Client: Which surface of the target does the binder cover?

Consultant: A sheet and the helix beside it, on PhnG, a phosphonate C-P lyase system protein from Alphaproteobacteria. All structures and binding effects here are computed, not measured.

Client: The target sequence is: MTHIKPEKTNRQNWMVVLAKANWADLALLWDDFGNKPNYKILRPAETGLIMLRARTGAVGAPFNMGETTVTRSSVVSDSQIQGHAYILGRNGLHAEVAAEVDAALQDNNLHQVVMARIINPLKTAASNKKHQAQQKTAATKVDFFTLVRGED

The starting 63-residue minibinder is: MEFSEDDLREFVAESDENDEAADIAREILSKGLEIVIRDGFSEIDPDDSWALMVVVLSEYLDR

The two are predicted to dock like this:
Amino acid sequence: MTHIKPEKTNRQNWMVVLAKANWADLALLWDDFGNKPNYKILRPAETGLIMLRARTGAVGAPFNMGETTVTRSSVVSDSQIQGHAYILGRNGLHAEVAAEVDAALQDNNLHQVVMARIINPLKTAASNKKHQAQQKTAATKVDFFTLVRGED
Amino acid sequence: MEFSEDDLREFVAESDENDEAADIAREILSKGLEIVIRDGFSEIDPDDSWALMVVVLSEYLDR
């Protein structure tokens, strides 16, 4: 880590972790977290639709490459720190909890503990799922070749 | 609302070299893709749009 832009870069990283987290895992970890601040809703959960477009060359007409559903929420802690979250899907509780965690991560008194007990475990779980999926794809490819050639 | 090419370049410039979302943004810039945010939010704060972009970019390339 050679050049760290303050809050913005680190915050973008944990926002991705929260947005893509398994809801059951996040909910359990946050429910078990002690000494949480109290929160008030600033922006009730709201779902939006996001579209990615592509162009062929500099002058080509755009066309849609995909759509995804995103839910947003915002909260403020009793320490007056605002948390914001965008998460994948339609789960309003996921968005609210993610916003609470975002606010806690911006609190100097909570940052390190929340990183260690919430964000890092979720990052590890996401990484393990990615590695397992990659290993499964490779194993499936080998099994396919075996099946095609008359399985041993 | 659309994310401009300048917005993506600024995001990449502010990101850590190990940032997966920044890698995705670099890919989008190299291919000339655009991100379009359709209506569905009652309000979009420009400061929040970076967080939305990060989430969308990460999900798109996971597909």

How do they meet?

Consultant: The binder's second strand pairs with the target's strand around L49 to R53, while its third helix lies across target M15, I50, Y86 and L88.

Client: What does V36E/Y60L do to affinity as a first step?

Consultant: Raises it, in the prediction, so this becomes the working design. The pose shifts: strand position 36 now makes its backbone hydrogen bond with target R53 instead of M51. In the third helix, leucine keeps the tyrosine's contact with target L52 and touches G66 in place of M65. Either edit could be responsible.

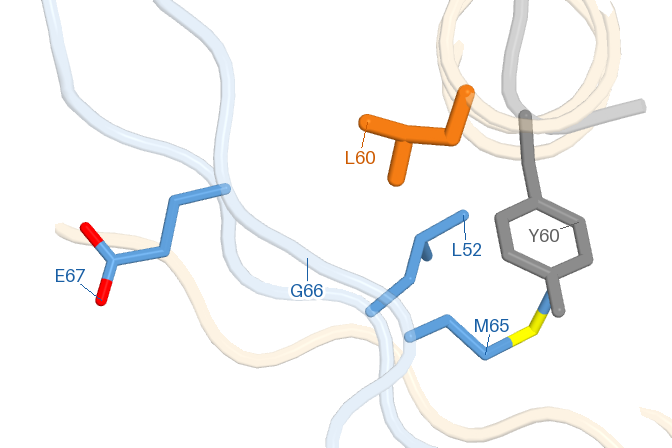
Y60L near target L52, M65, G66 and E67, with the old side chain gray, the new one orange and target residues blue. The close-ups each come from a single predicted structure, whose polar contacts are dashed; a bond that most other predictions lack is treated as absent in the text.

Client: How would you classify the effect of E14D/S58R on binding?

Consultant: A predicted decrease, so we drop the pair. In the first helix, D14 gains a salt bridge to target K8 but stops packing against T9. In the third, S58 hydrogen-bonds to target K20, whereas arginine lies against V16 and brings its positive charge near K130. Repulsion may contribute, though neither edit is tested alone.

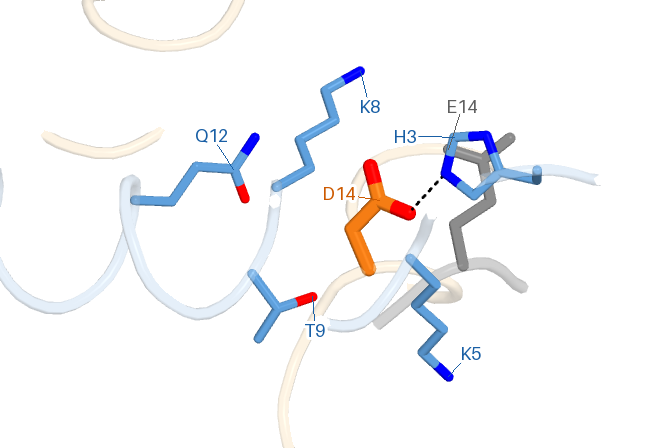
E14D near target K5, K8, T9 and Q12, with the old binder laid onto the new pose.

Client: Might L57A be expected to bind more poorly?

Consultant: No; predicted binding is similar, and the working design keeps leucine. This third-helix side chain rests on target L52 and M65, while alanine only grazes L52. Binder L33 picks up contacts with target L52 and A54, which may compensate.

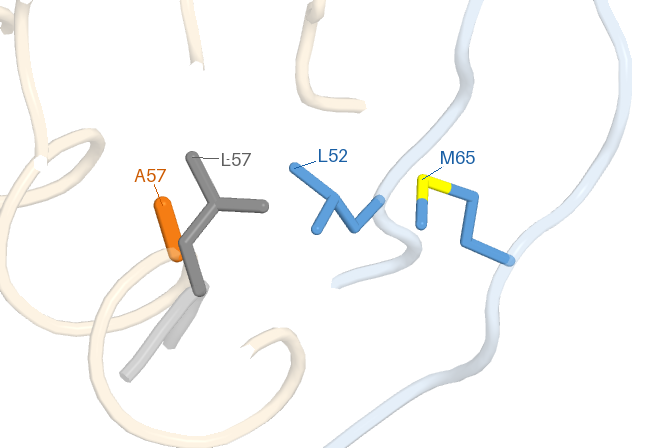
L57A beside target L52 and M65.

Client: Would the binder bind better or worse after E34S/W50F?

Consultant: Better, by the prediction, and both edits carry forward. Strand position 34 keeps its backbone bond to target R55 but gives up the salt bridge, and binder E2 now pairs with that arginine. In the third helix, the smaller ring of F50 sits on target Q12 as tryptophan does. The contacts don't reveal which edit helps.

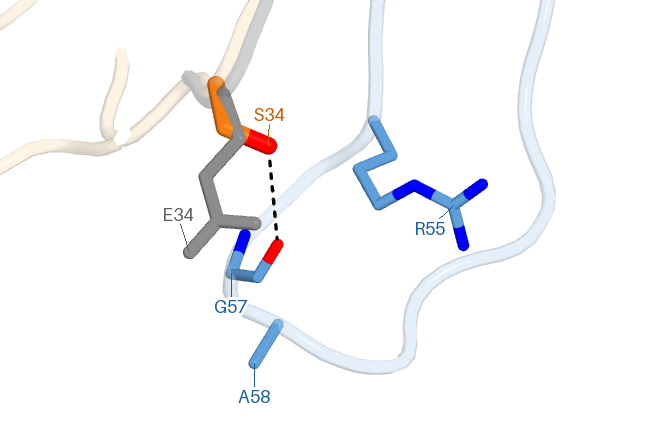
E34S near target R55, G57 and A58.

Client: How does E43Y look for binding?

Consultant: Poor; predicted binding deteriorates, so glutamate stays. In this binder loop, E43 forms a salt bridge with target R43. Tyrosine lies against that arginine instead and makes a backbone hydrogen bond to R72. Losing the charge could matter, or the ring may be awkward here, since binder I37 also loses contact with target I50.

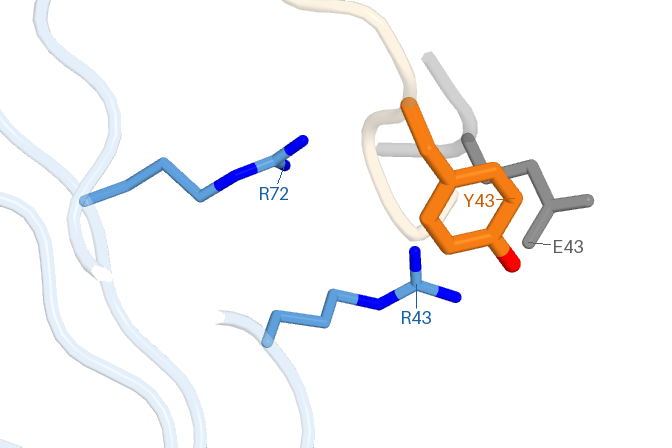
E43Y beside target R43 and R72.

Client: What does E2R/E36L do to affinity?

Consultant: Lowers it sharply in the prediction, and we discard both. In the working design's strands, E2 forms a salt bridge with target R55 and E36 pairs by its backbone with R53. The variant cannot be placed reliably, so its contacts are unknown. Removing acids and adding a positive charge beside these arginines is plausibly unfavorable.

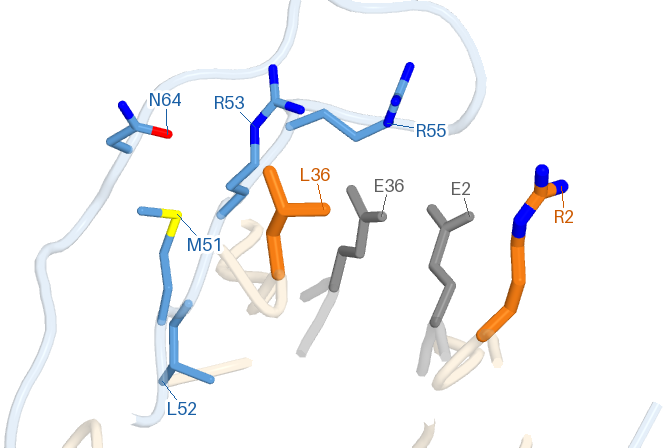
E36L and E2R near target M51, R53 and R55, with the variant laid onto the earlier pose.

Client: Is binding increased, decreased or unchanged with D39S?

Consultant: Increased, according to the prediction, and S39 joins the working design. Aspartate at the end of the binder's second strand presses on target I50, whereas serine only brushes L49 and I50. Taking a charge off a hydrophobic surface may spare the cost of stripping away its water. Binder D19 also gains a salt bridge to target K5.

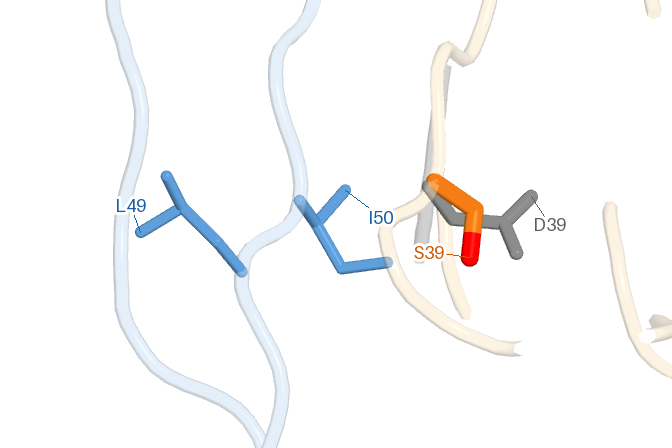
D39S beside target L49 and I50.

Client: Might I44Y be expected to weaken binding?

Consultant: Yes, much poorer binding is expected, so isoleucine remains. This loop residue has only glancing contact with target R72 and Y86, and tyrosine only with R72. That hardly explains so large a loss. Binder F11 and E14 lose contacts with target N13 and P6, so the effect may be indirect.

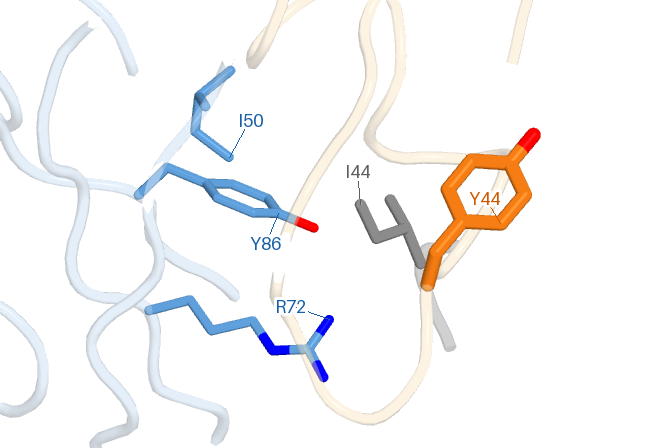
I44Y near target I50, R72 and Y86.

Client: Would binding be better or worse after V55I?

Consultant: Better, as modelled, and we keep it. Valine in the third helix sits against target V16, A19 and L88. Isoleucine retains those and also reaches Y86. Its extra carbon probably fills spare room where the target's helix meets its sheet, while preserving the branched, hydrophobic character.

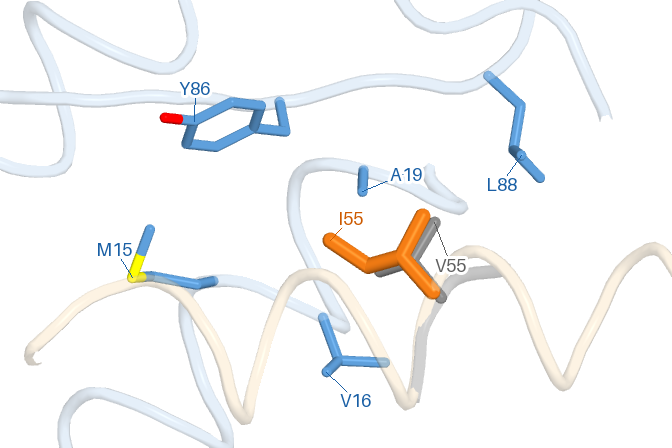
V55I among target M15, V16, A19, Y86 and L88.

Client: How does E36L/F41W look?

Consultant: Very poor; predicted binding falls steeply, and neither edit stays. L36 keeps the backbone bond to target R53 and adds packing along R53 to R55. Loop residue F41 nestles among target E46, T47, G48, I50, V70, R72 and Y86; tryptophan keeps most of these and hydrogen-bonds to E46, but loses T47. Binder D16 and D19 also let go of target K5. Both variants containing E36L fare badly, which casts suspicion on it without isolating it.

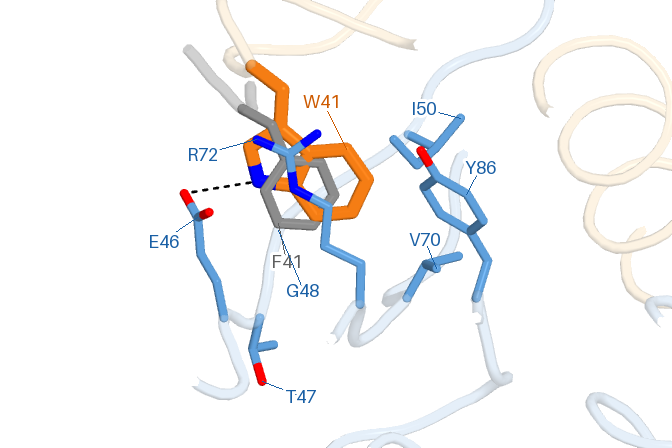
F41W among target E46, T47, G48, I50, V70, R72 and Y86.

Client: What does E14V/L33Q do to affinity?

Consultant: Lowers it greatly, the prediction says, so the working design stands. Valine still touches target T9 but lacks the glutamate's hydrogen bond to it and contact with P6. On the binder's strand, L33 covers target A54, T56 and F63, while glutamine keeps only T56. Lost polar bonding and lost hydrophobic packing could both contribute.

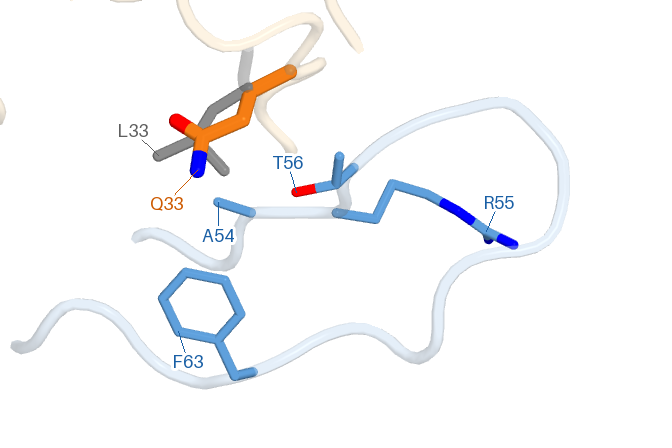
L33Q near target A54, R55, T56 and F63.

Client: How would you classify S15A/G40Q?

Consultant: As a large predicted decrease, and we leave both loop edits behind. Alanine cannot make the hydrogen bond from binder S15 to target N13, and neighbors F11 and E14 lose contacts too. Q40 retains the glycine's backbone pairing with target L49 and adds side-chain contact there. Glycine may permit a turn that glutamine strains, but the two effects can't be separated.

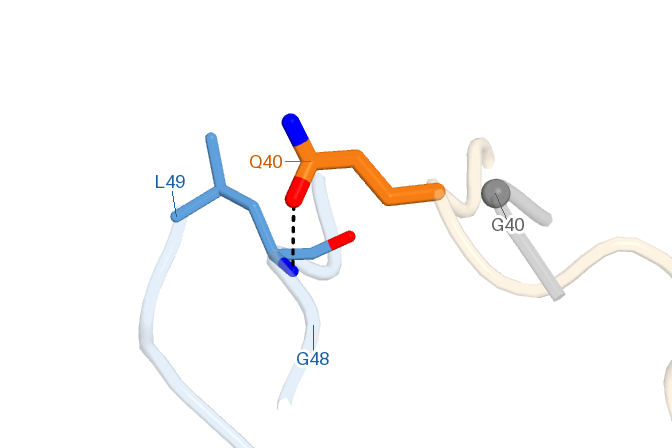
G40Q beside target G48 and L49.

Client: Might F41S/R63L be expected to bind more poorly?

Consultant: Yes, far more poorly in the prediction, so we reject it. Serine makes no lasting contact where phenylalanine fills the site around target I50, V70, R72 and Y86. At the binder's tail, R63 hydrogen-bonds to target T68 and the E67 backbone; leucine instead makes a backbone bond to K20. Emptying the aromatic site seems the likelier cause, though the tail may share the blame.

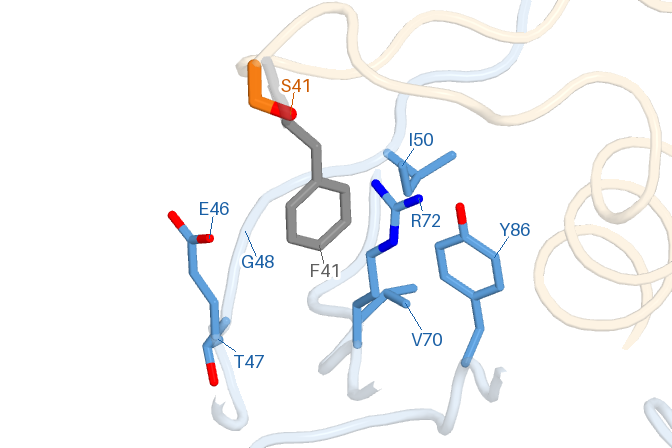
F41S near target E46, I50, V70, R72 and Y86.

Client: Would the binder do better or worse with E43G?

Consultant: Neither; predicted binding is similar, and E43 stays. In the current working design, this position bonds to target R72 through its backbone, which glycine does equally well. The acid thus appears dispensable, suggesting that the earlier tyrosine's trouble is its bulk more than the missing charge.

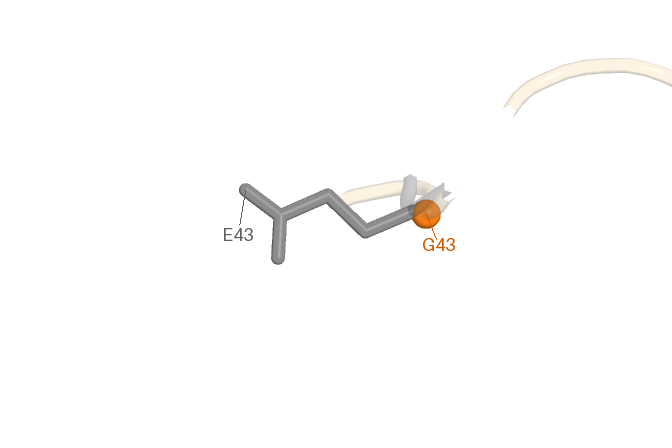
E43G, with no target residue close enough to be drawn.

Client: How does A51L look for binding?

Consultant: Very poor; predicted binding deteriorates sharply, so alanine remains. From the third helix, A51 fits against target Q12 and M15. Leucine touches M15, V16 and Y86, but binder D48 loses its salt bridge to target R11, and binder L33 loses target A54 and F63. The larger side chain may prop the two surfaces apart.

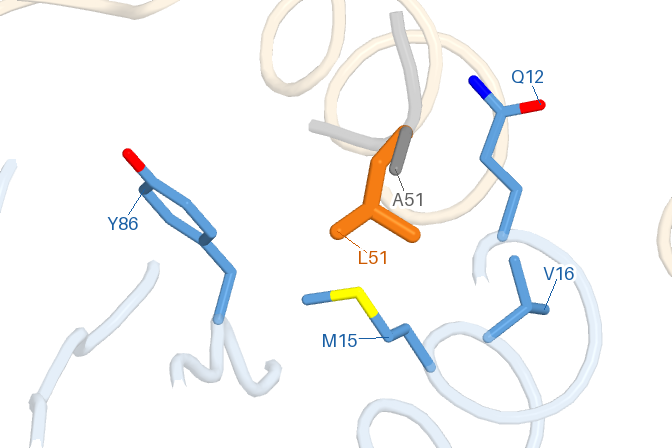
A51L among target Q12, M15, V16 and Y86.

Client: What does L60P do to affinity?

Consultant: Lowers it drastically, as computed, and we keep leucine. L60 lies against target L52, M65, G66 and E67, while the proline variant has no trustworthy pose. Proline lacks the backbone NH that a helix needs, so it probably distorts the end of the third helix as well as removing the leucine's packing.

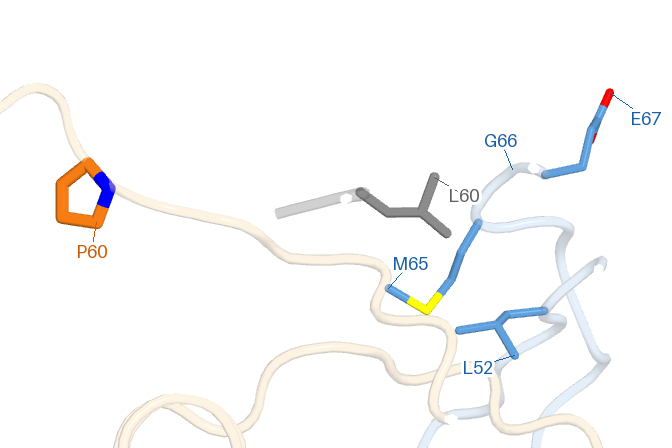
L60P near target L52, M65, G66 and E67, with the variant laid onto the earlier pose.

Client: Is binding increased, decreased or unchanged with E5Y/I28H?

Consultant: Greatly decreased in the prediction, so neither carries forward. Position 5, in the first helix, has no persistent target contact either way. In the second helix, histidine packs against target M65, which I28 only skims, while binder I35 loses target A54. These contacts explain little; a polar ring might disturb the binder's own core.

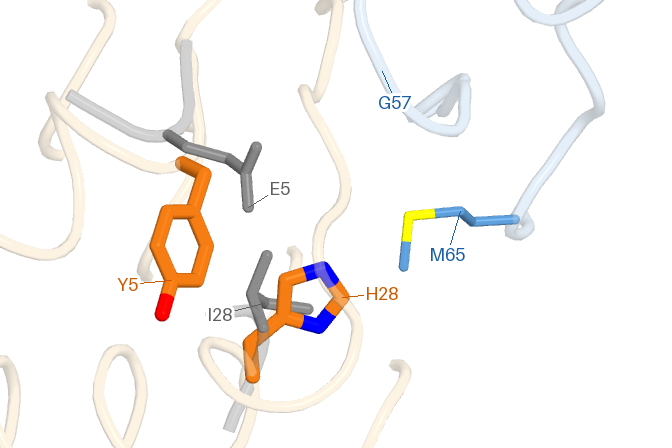
I28H and E5Y, with target G57 and M65.

Client: Which design comes out best overall?

Consultant: The one carrying E34S/V36E/D39S/W50F/V55I/Y60L. It is predicted to bind far better than the start, with a confidently modelled interface.

Its sequence is: MEFSEDDLREFVAESDENDEAADIAREILSKGLSIEIRSGFSEIDPDDSFALMVIVLSELLDR

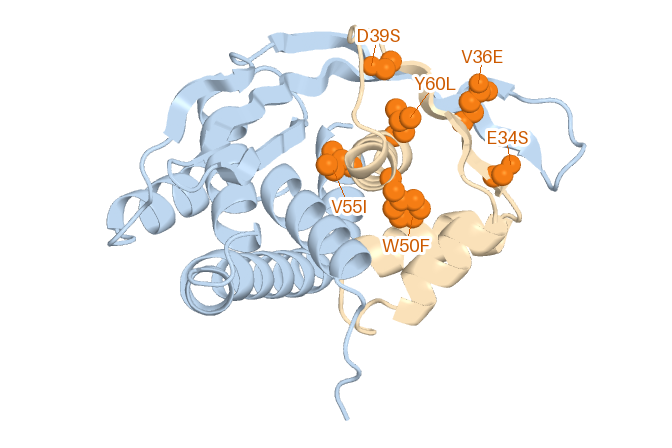
The final complex, with the target pale blue, the binder pale orange and side chains that differ from the start as orange spheres.

Client: So what does this target want from a binder?

Consultant: The predictions favor backbone pairing from binder positions 34, 36, 38 and 40 to target R55, R53, M51 and L49, backed by hydrophobic packing. Binder L33, I35 and I37 cover that strand and its surroundings, and F41 occupies the site by target V70 and Y86. The third helix does best with small alanine at 51, isoleucine at 55 and leucine at 60, while binder L52 and V56 cover target I50.

Around the rim, the favored design sets acidic E2, D16, D19, E20, D23 and D48 against the target's lysines and arginines, and uses E14, S15, S58 and R63 for hydrogen bonds, though none is tested alone. Position 39, beside target I50, prefers serine to aspartate, and 43 and 57 tolerate trimming.

The predictions argue against extra bulk at 43, 44 or 51 and proline at 60. With less certainty, since the edits come in pairs, they also discourage replacing F41, L33 or E36, or adding positive charge near the target's basic residues.